The target was a cyanovirin-N domain-containing protein from Aspergillus, or possibly one domain of it. The binder was a nanobody, numbered here sequentially along its chain.

Target sequence: MIPFKQIQLLTALVAIAPSVLADCTLSLGYTRTQNPIGGGDNTYTCTASLDYGDGRMDTLDTECNHVTRDSCYNSQLQWRICVTTNSDLSDGYVDYSAEHRDFNEDGCTKDKWATISGDGATTKCTFPC

Starting nanobody: EVQLVESGGGLVRAGGSLRLSCAASLRGSSSRYARMGWFRQDPGKEREFVAAINRFGNSTSYPDSVKGRFTISKDNARNAVYLQMNNLKPEDTAVYYCAVFRRFSTEPEDVDYWGQGTQVTVSS

Computed backbone of the complex, before any changes:
Amino acid sequence: MIPFKQIQLLTALVAIAPSVLADCTLSLGYTRTQNPIGGGDNTYTCTASLDYGDGRMDTLDTECNHVTRDSCYNSQLQWRICVTTNSDLSDGYVDYSAEHRDFNEDGCTKDKWATISGDGATTKCTFPC
Amino acid sequence: EVQLVESGGGLVRAGGSLRLSCAASLRGSSSRYARMGWFRQDPGKEREFVAAINRFGNSTSYPDSVKGRFTISKDNARNAVYLQMNNLKPEDTAVYYCAVFRRFSTEPEDVDYWGQGTQVTVSS
């Protein structure tokens, strides 16, 4: 009879209460800006950012070779966030733990814009975290 | 259901080259199988990740042991994946398996479908 072992194990397991998961939003974006003076060199900027749904936000990566290609990102979350994407962020998906979000299905939204001085796109996907 | 058929294995001397091919027969939604790749296995060991390419062809990955020597590519019209292996070394001797998987992983447990394997032997 080892009752203190069972009591300690039960106490440790009670720490996992049923809690409402926050919804995280991963945002992937690029902006191409053309300099109008002198015929215009292109400048590309990219971001991968995470809104934790509780007031915290992080910039996860700003390298275009990461944001517009397959990448996994570290964050304050327990697991890595992995993205498969084409180069303009129009097709792909996000994986986080058991959650899967296709860019072209419910749970993701896409925005594209263009002006005379540049263009860009943003894809945002929401998943419980 | 997915069927994978590898070809192009064989015997080659150290420093030589081989090109492996994998033809995939896809049924159902192809979006579920975003990555194709290659693993290899020595007898008595677990399968080791060698290369992967995403469904768009714009992202590839390799372990350090083959980076710079091996190149993965795909032909979406033929639904085929290729592994160009250059500057082969005796430690590259293994059975090479084509693989299809959805998740970011280099673990063989996360592979959804395997080919039957093709032997590559690199002699001194």
């Amino acid at each position: 009879m080892i009752p203190f072992k069972q009591i300690q194990l039960l106490t440790a397991l009670v720490a996992i209460a049923p809690s409402v998961l926050a919804d995280c939003t991963l945002s992937l974006g690029y902006t191409r800006t053309q300099n109008p003076i002198g015929g215009g060199d292109n400048t590309y900027t990219c971001t991968a950012s995470l809104d934790y749904g509780d007031g915290r936000m992080d910039t996860l990566d700003t390298e275009c070779n990461h944001v517009t290609r397959d990448s996994c990102y570290n964050s304050q979350l327990q697991w890595r966030i992995c993205v498969t994407t084409n180069s303009d962020l129009s097709d792909g998906y996000v994986d986080y733990s058991a959650e899967h979000r296709d860019f072209n299905e419910d749970g993701c939204t896409k925005d594209k814009w263009a002006t005379i001085s540049g263009d860009g796109a943003t894809t945002k996907c929401t998943f419980p975290c | 259901e997915v069927q994978l058929v590898e070809s192009g294995g064989g015997l080659v001397r150290a420093g030589g080259s081989l090109r492996l091919s994998c033809a995939a027969s896809l049924r159902g939604s192809s979006s579920r199988y975003a990555r194709m790749g290659w693993f290899r296995q020595d007898p008595g060991k677990e399968r080791e990740f060698v290369a992967a390419i995403n469904r768009f062809g714009n992202s590839t990955s390799y372990p350090d042991s083959v980076k710079g020597r091996f190149t993965i590519s795909k032909d979406n019209a033929r639904n085929a994946v290729y592994l160009q292996m250059n500057n082969l070394k005796p430690e590259d001797t293994a059975v090479y398996y084509c693989a299809v998987f959805r998740r970011f992983s280099t673990e063989p447990e996360d592979v959804d479908y395997w080919g039957q394997g093709t032997q590559v032997t690199v002699s001194s």

The site comprised target residues Thr68 to Cys72, Cys82 to Ser87, and several between Asp91 and His100, mostly in strands and loops. Every structure and every effect on binding described here was computed, not measured.

## Candidate 1: F56W

Binder Phe56, in CDR2, lay against target Thr84, Thr85, Asn86, Asp91 and Gly92. Introducing F56W increased the predicted affinity, making this the current lead. Tryptophan touched the same five residues, and its larger ring probably covered them more fully.

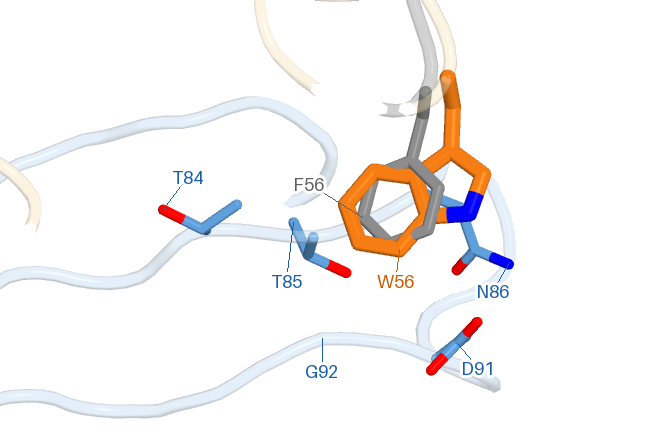
F56W beside target Thr84, Thr85, Asn86, Asp91 and Gly92, with the old side chain gray, the new one orange and the target blue. The close-ups each come from a single predicted structure, whose polar contacts are dashed; the description keeps to bonds found in a majority of the models.

## Candidate 2: N58S

Binder Asn58, in CDR2, hydrogen-bonded to target Ser87 and the backbones of Thr68 and Thr85, and touched Asn86. Against the current lead, the N58S variant's predicted binding was judged worse. Serine kept only the Thr85 bond, although binder Trp56 gained one to target Asp91. A lone hydroxyl apparently could not replace an amide linking several partners.

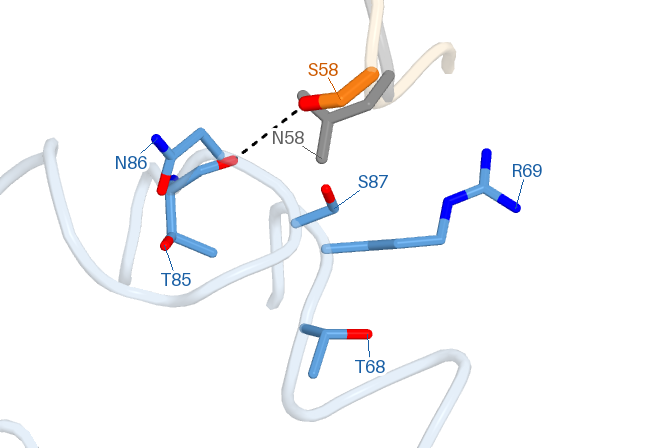
N58S near target Thr68, Thr85, Asn86 and Ser87.

## Candidate 3: N58T

Threonine replaced the same binder asparagine, with its bonds to target Thr68, Thr85 and Ser87. Relative to the current lead, N58T seemed to strongly disfavor complex formation in the model. No reliable pose emerged. Threonine also lacks the amide, and its branching may have crowded the site.

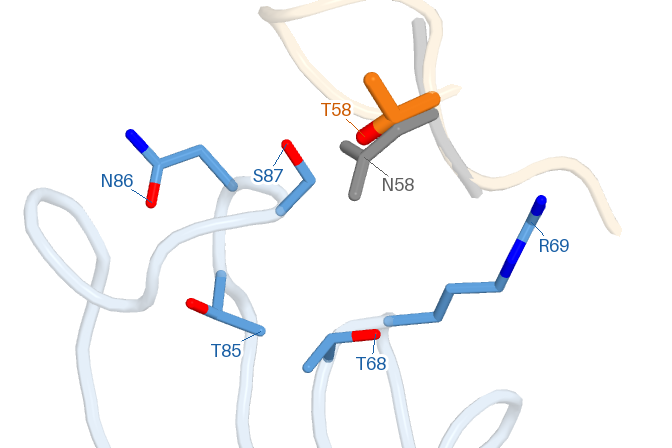
N58T near target Thr68, Thr85, Asn86 and Ser87.

## Candidate 4: S59K

Binder Ser59, in CDR2, rested on target Asp70 and hydrogen-bonded to its backbone. The sequence containing S59K was predicted to bind far more loosely, and could not be placed with confidence. Despite the nearby acid, lysine was probably too long to reproduce serine's close bond.

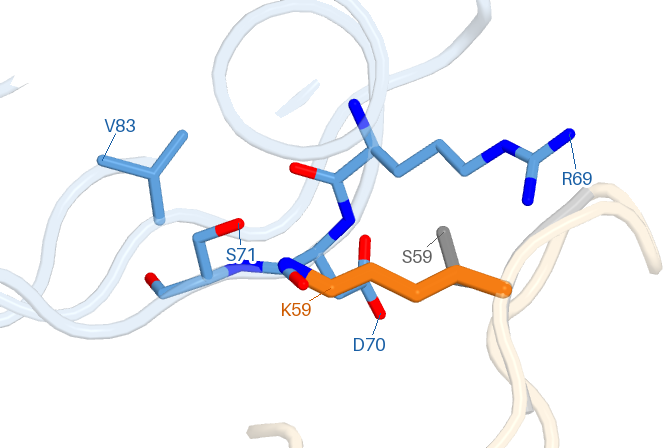
S59K laid onto the earlier pose, near target Arg69, Asp70 and Ser71.

## Candidate 5: F104I

Binder Phe104, in CDR3, contacted target Asp70, Ser71, Cys72 and Cys82, and its backbone bonded to Asp95. Introducing F104I raised the computed affinity, and the substitution joined F56W in the current lead. Isoleucine touched only Asp70 and Cys72, but new hydrogen bonds linked binder Tyr33 to target Asp91, and the binder Asn58 backbone to target Arg69. A smaller nonpolar group may have let the other loops settle better.

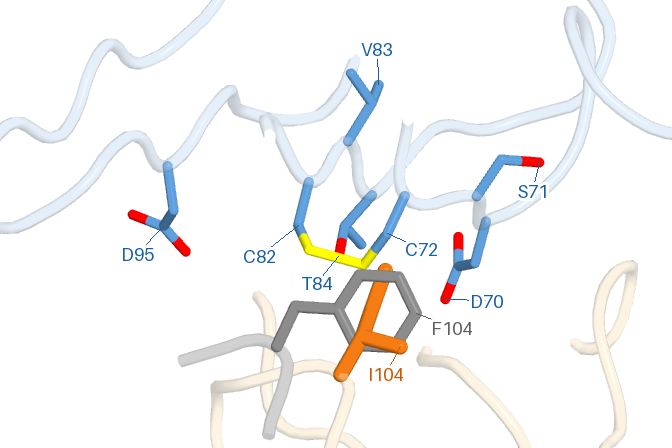
F104I near target Asp70, Ser71, Cys72 and Cys82.

## Candidate 6: R35Y

Binder Arg35, in CDR1, formed a salt bridge with target Asp70 and a hydrogen bond with Thr84. The R35Y variant's modelled binding was judged far worse than the current lead's. It yielded no trustworthy pose, plausibly because neutral tyrosine could not balance the charge of Asp70.

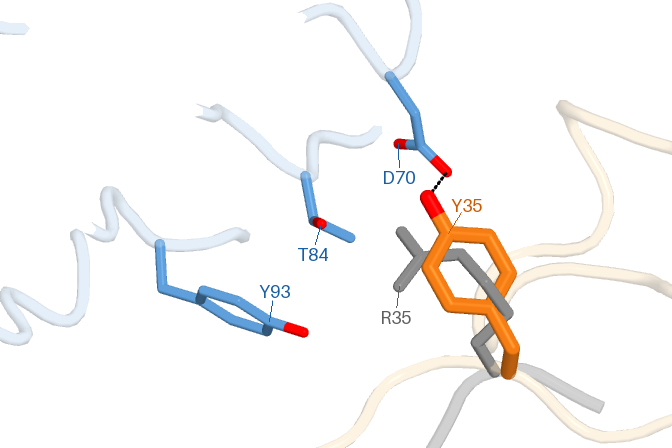
R35Y near target Asp70, Thr84 and Tyr93.

## Candidate 7: W56R

Binder Trp56 covered target Thr84 to Asn86, Asp91 and Gly92. Relative to the current lead, W56R was predicted to strongly disfavor complex formation. Its placement was uncertain. Arginine could in principle pair with Asp91, but this patch seemed to need a broad, largely nonpolar ring.

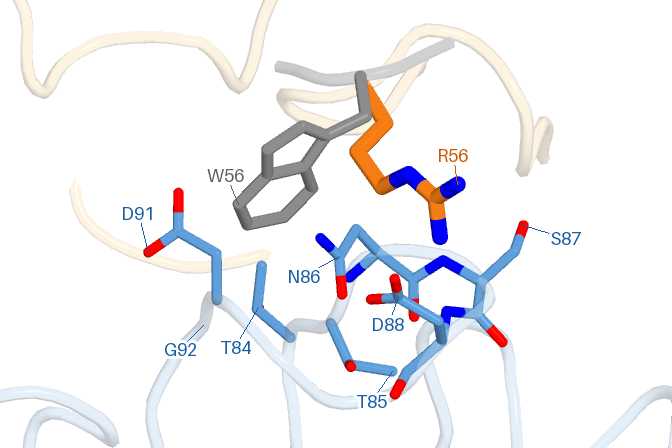
W56R laid onto the earlier pose, near target Thr84, Asn86, Asp88 and Asp91.

## Candidate 8: N58H

Binder Asn58 now bonded to target Thr68, Thr85 and Ser87, and through its backbone to Arg69. The sequence containing N58H was expected to bind much more loosely, with no dependable pose. Histidine can donate and accept hydrogen bonds, but its bulkier ring probably could not match the amide's geometry.

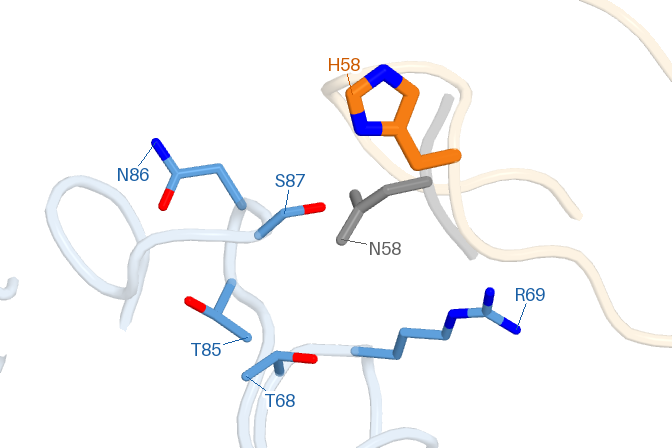
N58H laid onto the earlier pose, near target Thr68, Arg69, Thr85 and Ser87.

## Candidate 9: W56Y

Tyrosine replaced the binder tryptophan lying across target Thr84 to Asn86, Asp91 and Gly92. Introducing W56Y sharply decreased the predicted affinity. Tyrosine hydrogen-bonded to Asp91 and Gly92 but left Thr84, and the pose shifted. Binder Arg32 and Tyr33 both lost their bonds to target Asp91. Since phenylalanine had been accommodated earlier, the hydroxyl may have pulled the binder out of position.

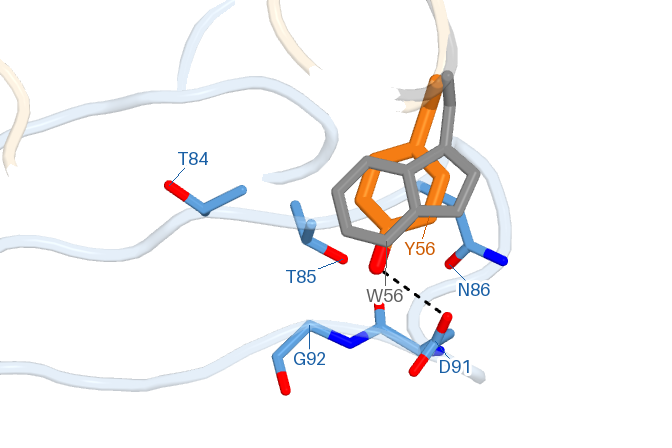
W56Y beside target Thr84, Thr85, Asn86, Asp91 and Gly92.

## Candidate 10: R32G

Binder Arg32, in CDR1, formed a salt bridge with target Asp91. The R32G variant's computed binding was judged better, so the current lead became R32G/F56W/F104I. Glycine only grazed target Tyr93, and binder Tyr33 lost its contacts. In exchange, binder Ala34 met target Tyr93, binder Arg102 formed a salt bridge with target Asp95, and binder Arg103 bonded to the target Ser97 backbone. A less bulky, more flexible CDR1 may have allowed CDR3 to seat better.

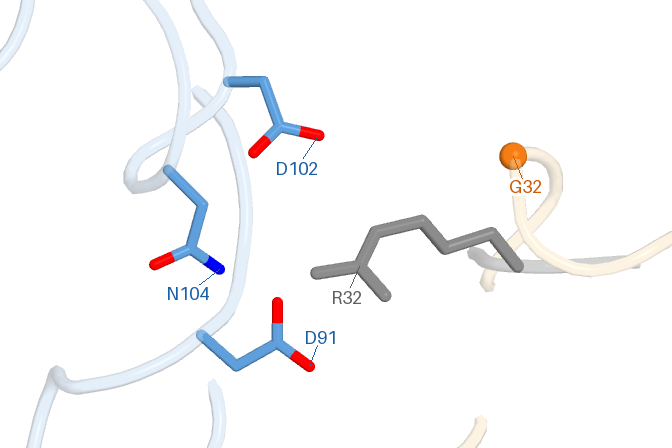
R32G with target Asp91, Asp102 and Asn104.

## Candidate 11: S59Y

Binder Ser59 still touched target Asp70 and bonded to its backbone. Relative to the current lead, S59Y seemed to strongly disfavor the modelled complex. Tyrosine kept the contact but not the bond, and binder Asn58 came away from target Asn86. The ring probably carried its hydroxyl too far out.

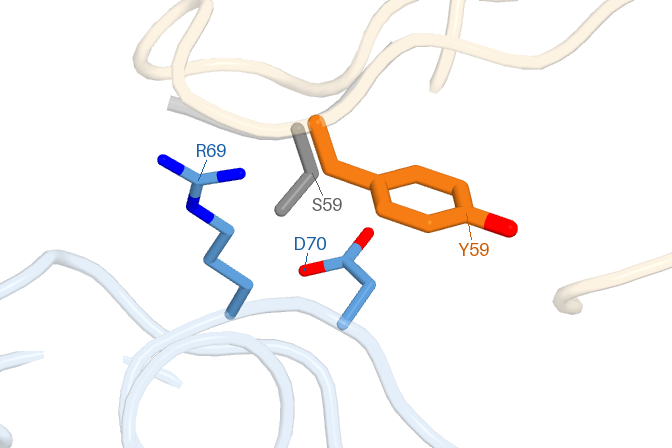
S59Y near target Arg69 and Asp70.

## Candidate 12: I104N

In the current lead, binder Ile104 sat against target Asp70, Ser71 and Cys72. The sequence containing I104N was predicted to bind far less tightly. Asparagine instead touched Cys82 and bonded to the Val83 backbone. That bond apparently did not repay the loss of nonpolar packing.

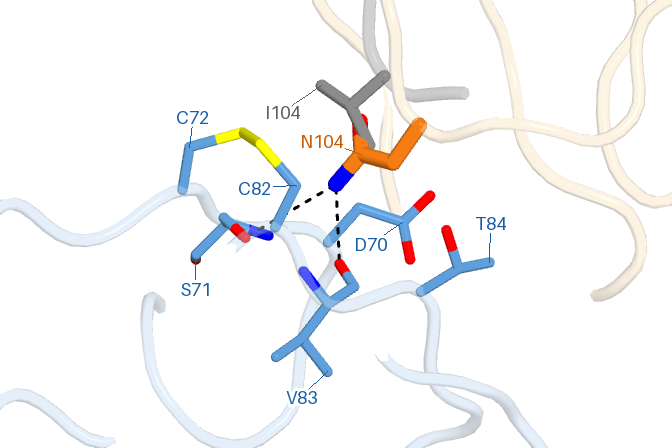
I104N near target Asp70, Cys72, Cys82 and Val83.

## Candidate 13: S59P

Proline replaced the binder serine bonded to the target Asp70 backbone. Introducing S59P greatly lowered the expected affinity and left no credible pose. Proline cannot donate a hydrogen bond, and it may also have distorted CDR2.

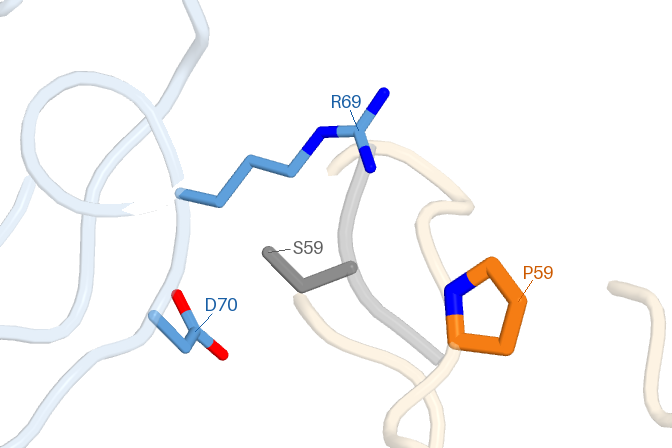
S59P laid onto the earlier pose, near target Arg69 and Asp70.

## Candidate 14: R103E

Binder Arg103, in CDR3, hydrogen-bonded to the target Ser97 backbone. The R103E variant's predicted binding was judged far worse, and its pose was unresolved. Glutamate probably lost that bond while bringing negative charge toward target Asp95.

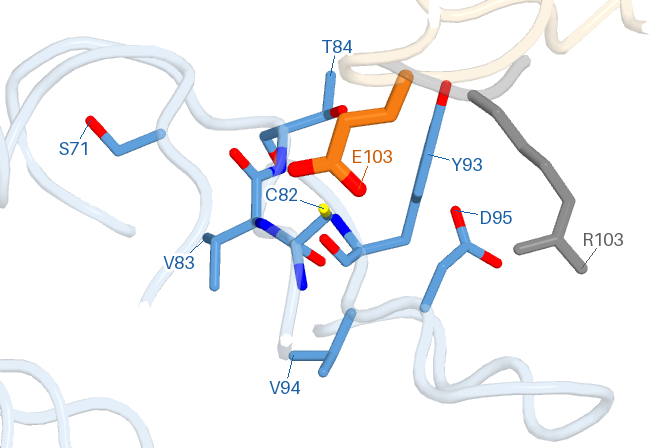
R103E laid onto the earlier pose, near target Cys82, Tyr93 and Asp95.

## Candidate 15: S59G

Glycine removed the binder Ser59 side chain, which rested on and bonded to target Asp70. Relative to the current lead, S59G was computed to strongly disfavor complex formation. No convincing pose was found. Bulk therefore could not explain every loss here, and the short hydroxyl side chain itself seemed to matter.

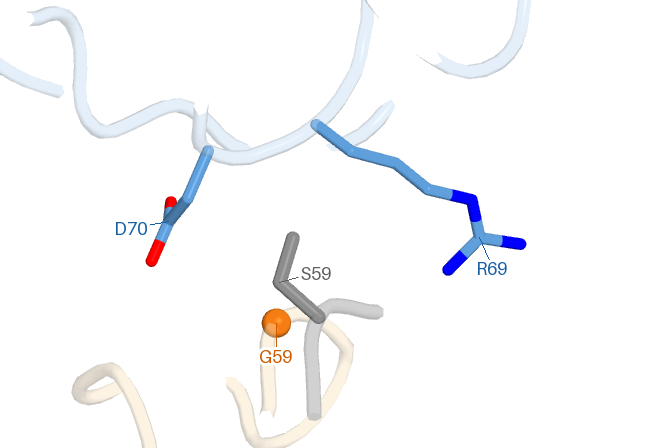
S59G near target Arg69 and Asp70.

## Candidate 16: I104F

This substitution restored the original phenylalanine in place of binder Ile104, which touched target Asp70, Ser71 and Cys72. The sequence containing I104F was predicted to bind much more loosely. The ring regained target Cys82, and the backbone bond to Asp95 returned. However, binder Arg102 lost its salt bridge to target Asp95 and its packing on Tyr93, while binder Trp56 lost a bond to target Asp91. As candidate 5 suggested, extra local contact seemed to cost a better fit elsewhere.

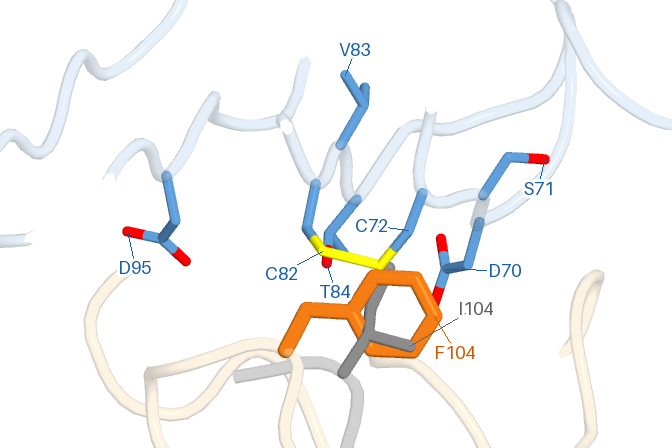
I104F near target Asp70, Cys72, Cys82 and Asp95.

## What the predictions favor

The best design was R32G/F56W/F104I, with a confidently modelled interface and far better predicted binding than the starting nanobody.

Final nanobody: EVQLVESGGGLVRAGGSLRLSCAASLRGSSSGYARMGWFRQDPGKEREFVAAINRWGNSTSYPDSVKGRFTISKDNARNAVYLQMNNLKPEDTAVYYCAVFRRISTEPEDVDYWGQGTQVTVSS

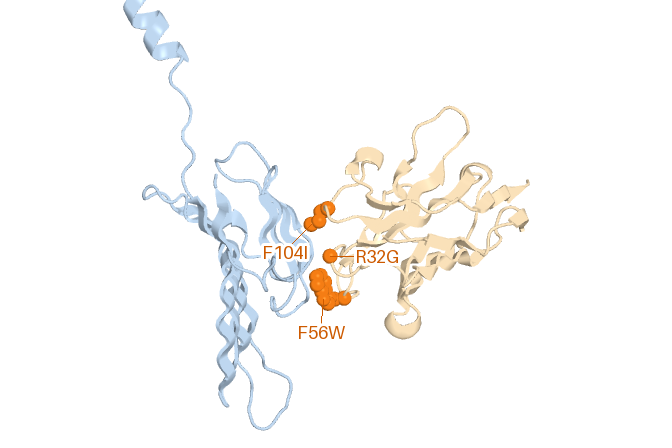
The final complex, with the target pale blue, the binder pale orange and the substituted side chains as orange spheres.

The predictions favor a binder that meets the target's acids with arginines: Arg35 at Asp70, Arg55 at Asp91 and Arg102 at Asp95, with Arg103 reaching the Ser97 backbone. Of these, only Arg35 and Arg103 were tested. In CDR2, they favor tryptophan at 56 over the target's Thr84 and Gly92 patch, asparagine at 58 to link several backbone groups, and serine at 59 against target Asp70. Binder Asn54, also untested, bonded to target Asp70 and Thr85. Position 104 suits a compact nonpolar side chain beside target Cys72, and position 32 favors glycine over arginine.

The changes to avoid are tyrosine or arginine at 56, a polar amide or aromatic ring at 104, loss of the positive charge at 35, its reversal at 103, and every replacement tried at 58 and 59. A substitution's own contacts were a poor guide unless the rest of the interface was considered too.